Mutating a minibinder against GlcG

The target is the bacterial protein GlcG.

Target sequence: MTKIAPSTAKAPIAALTPLYGPPITFDEAALVADAARAEAERHGWPMVIAVTDSGGHLVLLCRLDQAQHGSVLVAQQKAKTAADFRRPTGAFESALADGGLHLRLLGMTNLTPLEGGLPILRDGRVIGAIGVSGMQSTQDAQVAAAGLAALGA

Starting binder: SPSEIEEETLSIRAPSVNGLLKFYGQYIWMMYGGATYEVDYDNKVAIATVEREDGSIIEFRMTLIDEEEDGDYAIYTFRLEERLVKEPQ

Predicted complex (target, then binder):
Amino acid sequence: MTKIAPSTAKAPIAALTPLYGPPITFDEAALVADAARAEAERHGWPMVIAVTDSGGHLVLLCRLDQAQHGSVLVAQQKAKTAADFRRPTGAFESALADGGLHLRLLGMTNLTPLEGGLPILRDGRVIGAIGVSGMQSTQDAQVAAAGLAALGA
Amino acid sequence: SPSEIEEETLSIRAPSVNGLLKFYGQYIWMMYGGATYEVDYDNKVAIATVEREDGSIIEFRMTLIDEEEDGDYAIYTFRLEERLVKEPQ
Repeated sequence: MTKIAPSTAKAPIAALTPLYGPPITFDEAALVADAARAEAERHGWPMVIAVTDSGGHLVLLCRLDQAQHGSVLVAQQKAKTAADFRRPTGAFESALADGGLHLRLLGMTNLTPLEGGLPILRDGRVIGAIGVSGMQSTQDAQVAAAGLAALGA
Repeated sequence: SPSEIEEETLSIRAPSVNGLLKFYGQYIWMMYGGATYEVDYDNKVAIATVEREDGSIIEFRMTLIDEEEDGDYAIYTFRLEERLVKEPQ
């Protein structure tokens, strides 16, 4: 019958984000970063990969050869956003695509609304985040997801 | 229409498929602020269902359709489906 809302993008319900847990260790961050690097290299994608703790502070950054210099900051911004808001950065990108009141997100200086940032979870709690930049947002997110898979997601 | 299907394929390198199936449900839950989620680890299918504010219900399904060994890792290929299973009210 009649569709009332578009199906292409949805705003997250903030009350249901996971809580913070004990922070990721360096060894865990290294496993995440290496798995993400391997996925990027499998496709020949020149990217920057950032892993932060649960406070959004950088633990490890991998800059693959030929990655655009702008991706060094953007990867970190995606990781920090995912840690700070305890959700994938794709949720903010989807909200902007919906328009309307969601356009207020453009006025916020404390988030990067670009897909490619994912929280890292252990036992359902945010222990850190990964951010990836260098290709299209969906490719960035794919590489981020491959990194998470190293910890058994 | 009562059912619309959007479909795509994703291949991803990982040490196990079960971690990816679990992650997919958590991902949908985080993206949409809640979901009914279940994983069939034997059949390698993850299913998440989201009810939207307008009463519509969307089913997200990730199904393993191929795997290729790569040492201690594998390249897993999934079919990703998004289906409107209830129209807005």

All structures and binding changes here are computed predictions, not measurements.

1. Does R13E+K22L hurt the binder's predicted binding? Result: No, it helps, and this variant becomes the baseline, the running best that the next variant builds on. On the binder's first strand, R13 only grazes the target, whereas E13 rests against target R42 and forms a backbone hydrogen bond with target E39, despite their like charges. On the binder's helix, K22 has no steady partner, but L22 lies against target A153. The pose shifts too: binder I12 and P15 gain contacts and W29 loses some. Either mutation could account for the gain.

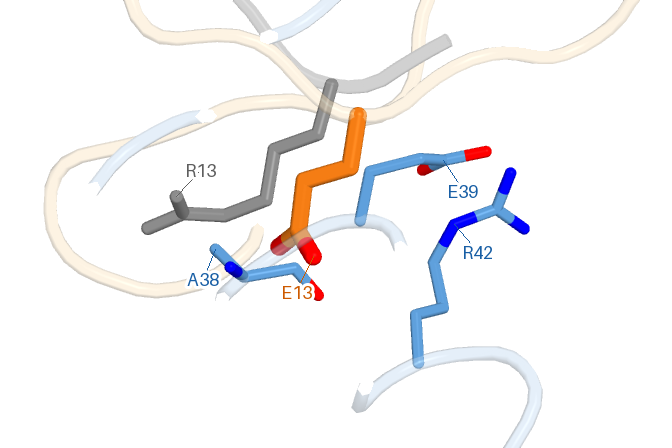
R13E beside target A38, E39 and R42, with the old side chain gray, the new one orange and target residues blue. Only one of the repeated predictions is pictured each time, with dashes for its possible hydrogen bonds; a bond that most other predictions lack is treated as absent in the text.

2. Should we expect P15V to leave binding intact, or change it? Result: Change it, much for the worse, in the prediction. Binder P15, in the loop after the first strand, sits against target A35, A149 and A150. With valine, the model cannot place the binder reliably, so there are no new contacts to explain the loss. Proline's rigidity may help this particular baseline, which is kept.

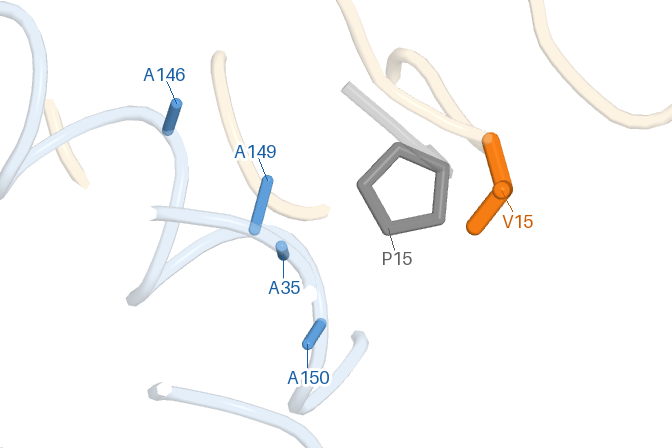
P15V laid onto the baseline's pose, near target A35, A146, A149 and A150.

3. Which direction does predicted binding move with N18D+F23V? Result: Upward, and both mutations join the baseline. Both lie in the binder's helix. Position 18 just brushes target A153 before and after. F23 touches target L118, A145 and L148, and the smaller V23 gives up L118 while keeping the others. A compact nonpolar side chain may fit more easily against the target helix, though its effect cannot be separated from that of N18D.

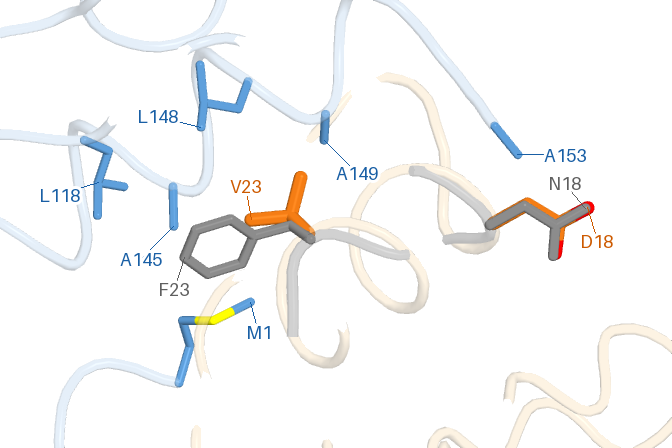
F23V and N18D, with target L118, A145, L148, A149 and A153.

4. Does I75D+E82A hurt binding in the model? Result: Yes, badly, and the baseline stands. On the binder's fifth strand, I75 rests against target R42, and D75 forms a salt bridge with it instead. Binder E13 also pairs with R42, while I12 loses target A145. A82 gives up the faint contact of E82 with target A5. The new salt bridges evidently do not make up for what is lost, perhaps because the nonpolar stem of R42 is better served by isoleucine.

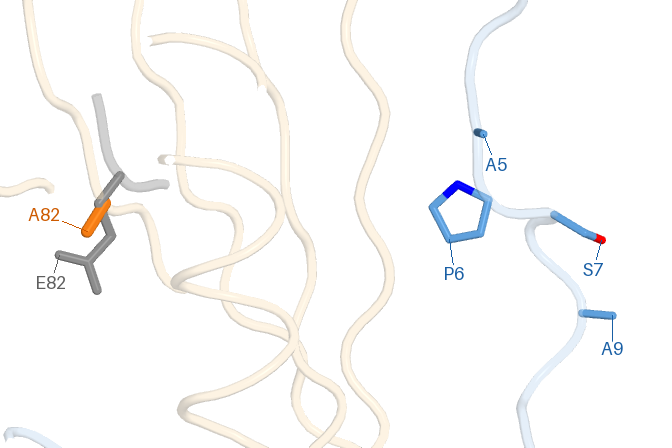
E82A near target A5, P6, S7 and A9.

5. Should we expect I12K+F60I to preserve binding, or alter it? Result: Alter it, with a large predicted loss, so neither mutation is kept. Binder I12 nestles among target E39, Q142, A145 and A146, and F60, on the fourth strand, touches target A5. The variant has no dependable pose. Lysine may put a charge where close nonpolar packing is needed, but shrinking F60 could also unsettle the binder.

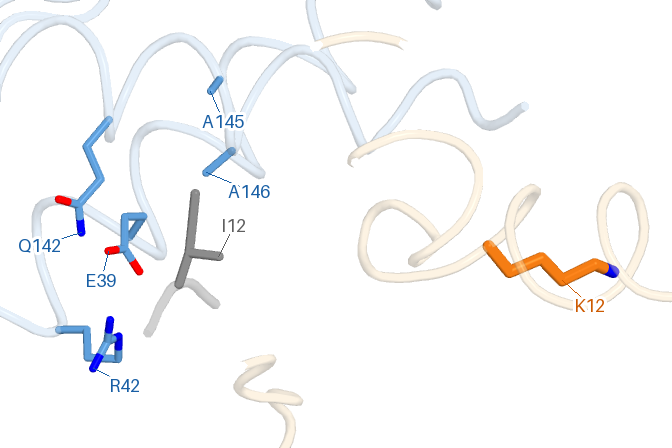
I12K laid onto the baseline's pose, among target E39, R42, Q142, A145 and A146.

6. Which way does computed binding move with L22K+V23Y? Result: Sharply downward, and the baseline stays. Like L22, binder K22 touches target A153, and it adds hydrogen bonds to the backbone of G152 and A153. Y23 reaches target L118 and keeps L148 but loses the contact V23 makes with A145. The pair restores a lysine and an aromatic ring, much as in the starting binder. Charge at 22, bulk at 23 or both may suit this nonpolar surface poorly.

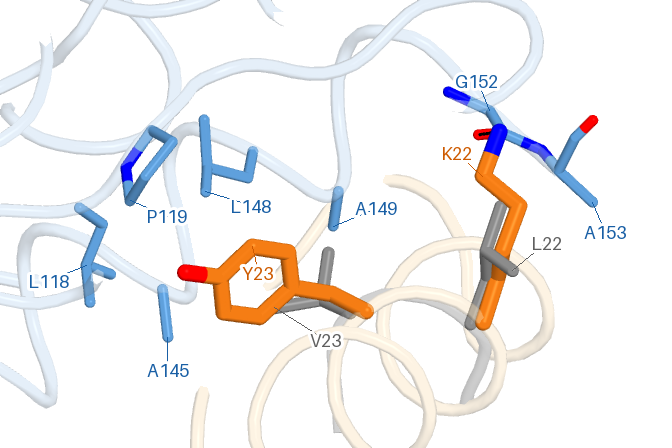
V23Y and L22K, with target L118, A145, L148, G152 and A153.

7. Does L20F+Y41F hurt predicted binding? Result: Yes, it does, and both mutations are dropped. In the binder's helix, L20 touches target A149, and F20 spreads onto A145 and A146 as well. Binder Y24, Y27 and I28 pick up target I4 or A5. However, binder I12 loses target Q142 and A145, and loop residue 41 loses target A153 along with its hydroxyl. The larger ring at 20 may compete with I12 for space, although Y41F could also be responsible.

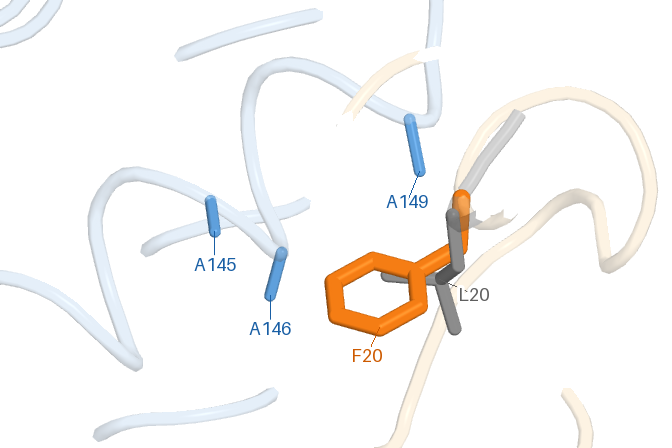
L20F against target A145, A146 and A149.

8. Should we expect E13Q+E82R to leave binding intact, or change it? Result: Leave it intact, by the model's estimate, so the baseline is unchanged. Binder Q13 keeps the backbone hydrogen bond to target E39 and the contact with R42, without the like-charge pairing. R82 loses the slight touch of E82 on target A5. Elsewhere, binder W29 meets target A15, and binder Y73 hydrogen-bonds to target D34. The negative charge at 13 appears dispensable.

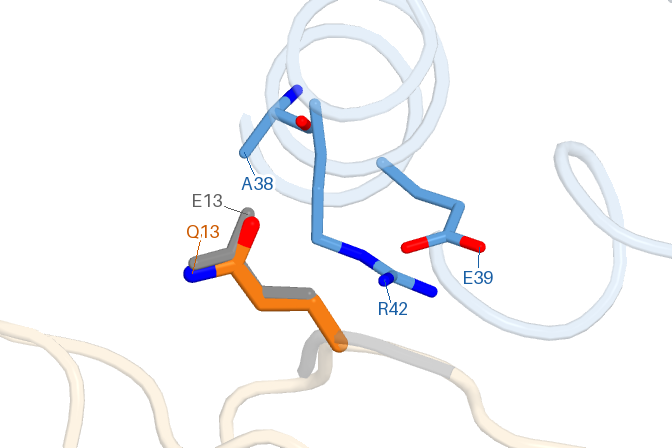
E13Q beside target A38, E39 and R42.

9. In which direction does modelled binding go with D18E+V23I? Result: Downward, so the binder keeps D18 and V23. Each side chain grows by one carbon. E18, like D18, hardly reaches target A153. I23 keeps target L148 but trades A145 for A149, and binder P15 loses target A35. This fits a tight space at position 23, though the effect of D18E remains unknown.

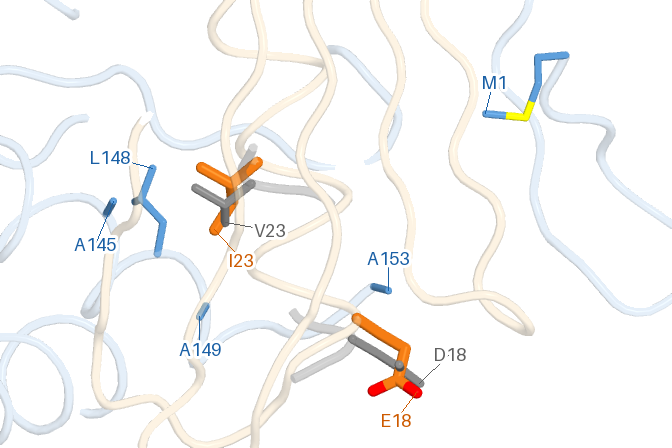
V23I and D18E, with target A145, L148, A149 and A153.

10. Does P15V hurt predicted binding on the present baseline? Result: No, binding is essentially unchanged, and P15 is retained. Binder P15 touches target A35 and A150, while V15 holds only A150, and binder Y73 gains a hydrogen bond to target D34. The same mutation fares far worse in variant 2, before N18D+F23V. Its cost thus seems to depend on the rest of the binder, in a way the contacts do not explain.

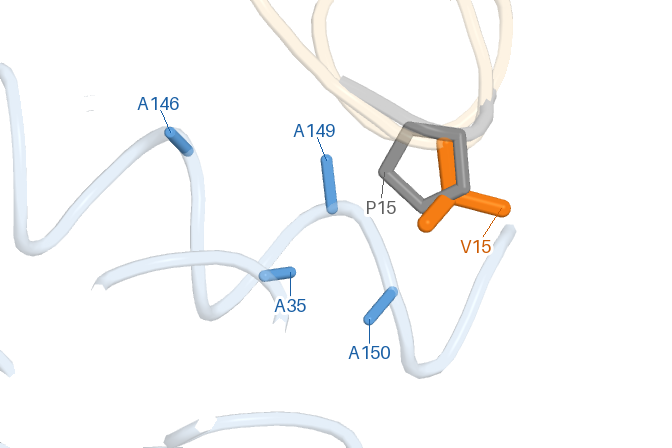
P15V near target A35, A146, A149 and A150.

11. Should we expect A14I+I28V to leave binding as it is, or change it? Result: Change it, with a steep predicted drop, and the variant is discarded. Binder A14, on the first strand, lightly touches target A146 and A149, while I28, in the helix, has no lasting target contact. No trustworthy pose emerges for the variant. Isoleucine may be too large for the gap at 14, or trimming I28 may disturb the binder's own packing.

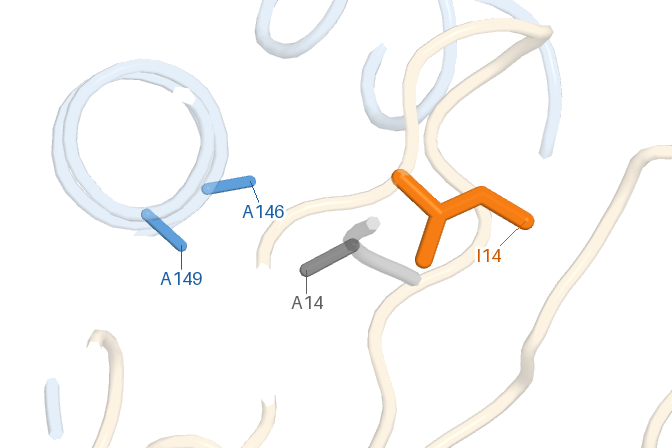
A14I laid onto the baseline's pose, facing target A146 and A149.

12. Which direction does predicted binding move with L80M? Result: Nowhere; it stays about flat, and the baseline keeps L80. Neither leucine nor methionine at this position on the binder's fifth strand holds a steady contact with the target. Exchanging similar nonpolar side chains there probably leaves the interface undisturbed.

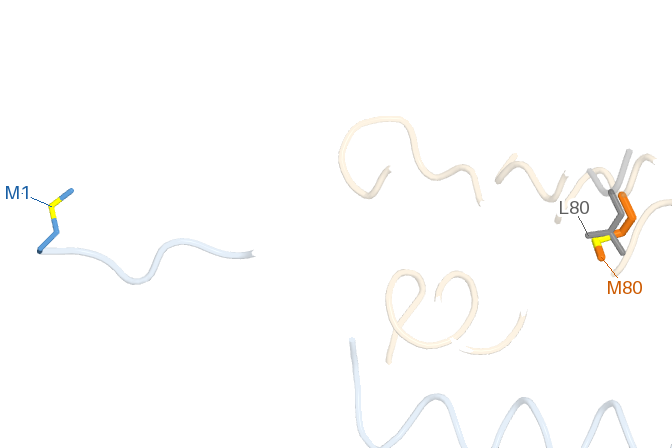
L80M, with target M1.

13. Does E13V+Y27F hurt computed binding? Result: Yes, it weakens it, and the baseline remains. Binder V13 preserves the backbone hydrogen bond to target E39 and the contact with R42. In the binder's helix, F27 lies on target P88 and L118 just as Y27 does, and binder Y73 gains a hydrogen bond to target D34. These contacts do not account for the decline. The shorter side chain at 13 or the missing hydroxyl at 27 could matter.

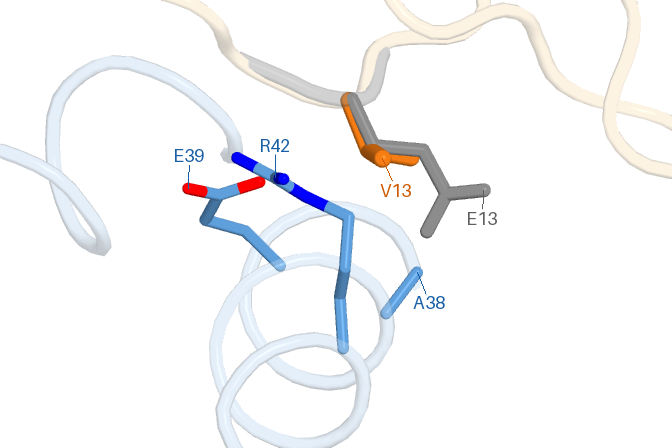
E13V beside target A38, E39 and R42.

14. Should we expect E13Y to leave binding intact, or change it? Result: Change it for the better, according to the model, and Y13 enters the baseline. Binder Y13 keeps the backbone hydrogen bond to target E39 and lies across A38, E39 and R42, although binder I12 loses target A145. Because the mutation comes alone, the gain belongs to it. Glutamine also removes the like-charge pairing, with no gain in variant 8, so the ring's broader coverage is the likelier reason.

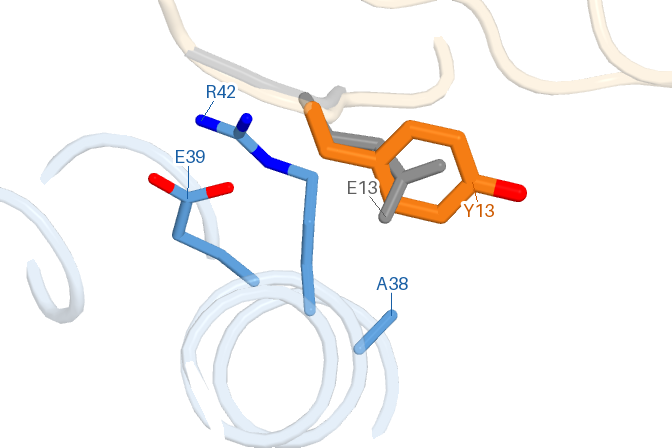
E13Y against target A38, E39 and R42.

15. Which way does predicted binding go with S11I+Y32V? Result: Neither way; it stays about level, and neither mutation is adopted. On the binder's first strand, S11 and I11 both hydrogen-bond to target R42 and Q142 through the backbone, which probably explains why the side chain can change. In the loop after the binder's helix, Y32 has no steady partner and V32 only skims target P6 and K10. The pose shifts without clear benefit.

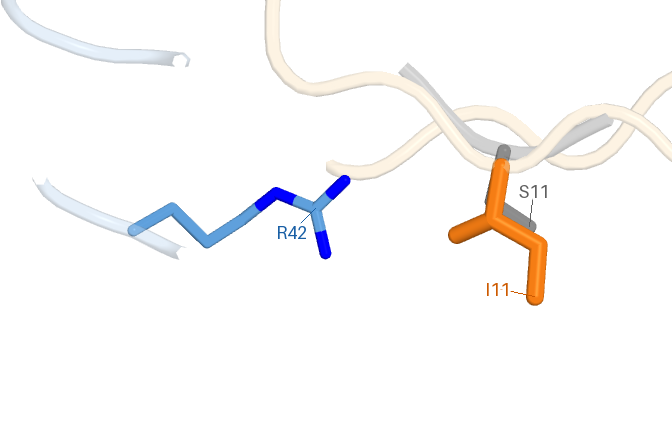
S11I near target R42.

16. Does E53Q+E82N hurt modelled binding? Result: No, binding is much the same, and the baseline holds. Binder positions 53, in a loop, and 82, on the fifth strand, make no lasting target contact before or after, so their charges seem to matter little. With both arginine and asparagine tolerated at 82, I75D looks the likelier cause of the loss in variant 4.

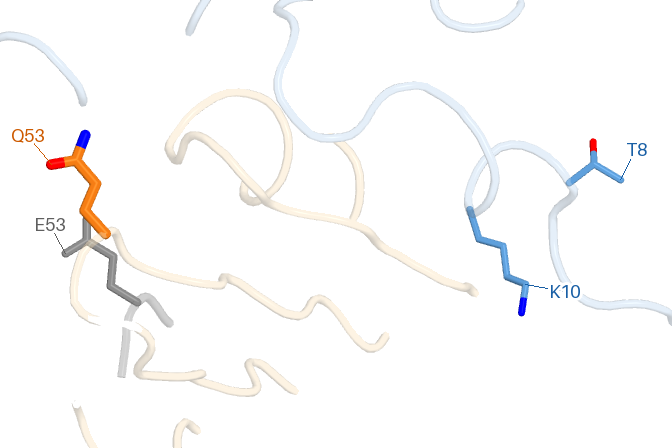
E53Q near target T8 and K10.

17. Should we expect L22E+Y27L to preserve binding, or change it? Result: Change it, for the worse in the prediction, and the baseline is kept. Binder L22 rests on target A153, but E22 only grazes G152. Binder L27 keeps target L118 but loses the contact Y27 makes with P88. The pose shifts, and binder M30 loses target R87. Both mutations give up nonpolar contact, and glutamate may also be unwelcome near the target's C-terminus, so either could be the cause.

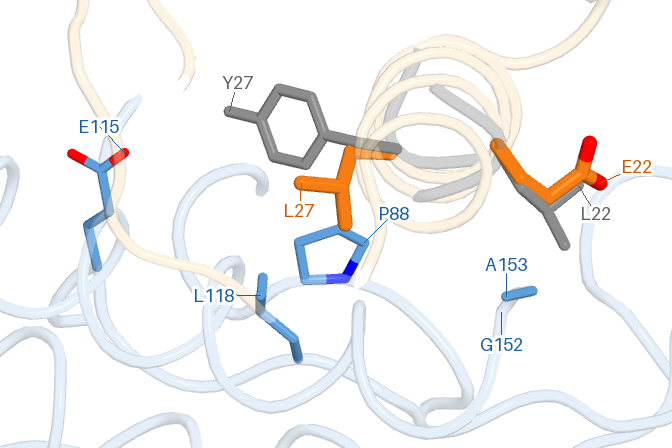
Y27L and L22E, with target P88, L118, G152 and A153.

The best design overall is variant 14, which differs from the start by R13Y+N18D+K22L+F23V. It is predicted to bind far better than the starting binder, with a confidently modelled interface.

Final binder: SPSEIEEETLSIYAPSVDGLLLVYGQYIWMMYGGATYEVDYDNKVAIATVEREDGSIIEFRMTLIDEEEDGDYAIYTFRLEERLVKEPQ

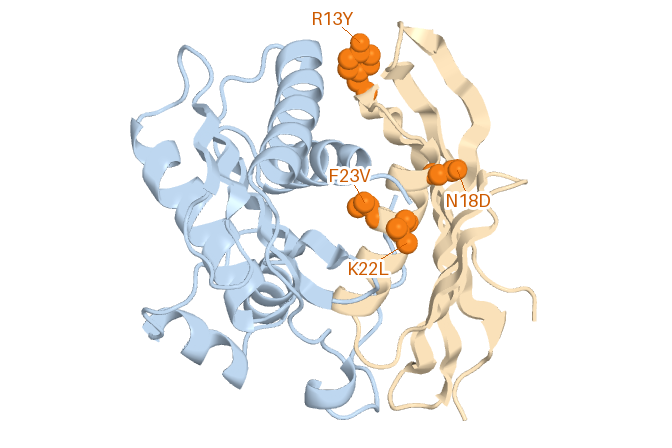
The whole final complex, with the target pale blue, the binder pale orange and side chains that differ from the start as orange spheres.

Against GlcG, the predictions favor a binder that combines backbone hydrogen bonds with closely fitted, mostly nonpolar side chains. On the binder's first strand, positions 11 and 13 supply the backbone bonds to target E39, R42 and Q142. Position 11 accepts serine or isoleucine, while position 13 does best with tyrosine covering target A38, E39 and R42, the only gain traced to a single mutation. Binder L10, I12 and P15 pack alongside, with proline the safer choice at 15, and I75 rests on target R42.

Along the binder's helix, the favored pattern is leucine at 20 and 22, a compact valine at 23 and tyrosine at 27, meeting target A149, A153, A145, L148, P88 and L118. Binder Q26, W29, M30 and M31 extend the interface around target P18, P88 and L121, and binder E51 forms a salt bridge with target K10, but none of these is varied here. Binder positions 53, 80 and 82 appear tolerant.

The predictions argue against charge at binder positions 12, 22 and 75, larger side chains at 14, 20 and 23, and replacing Y27, though each warning rests on paired mutations. Added salt bridges or hydrogen bonds do not by themselves improve predicted binding, and side chains that fit the target's alanine-rich helices seem to matter more.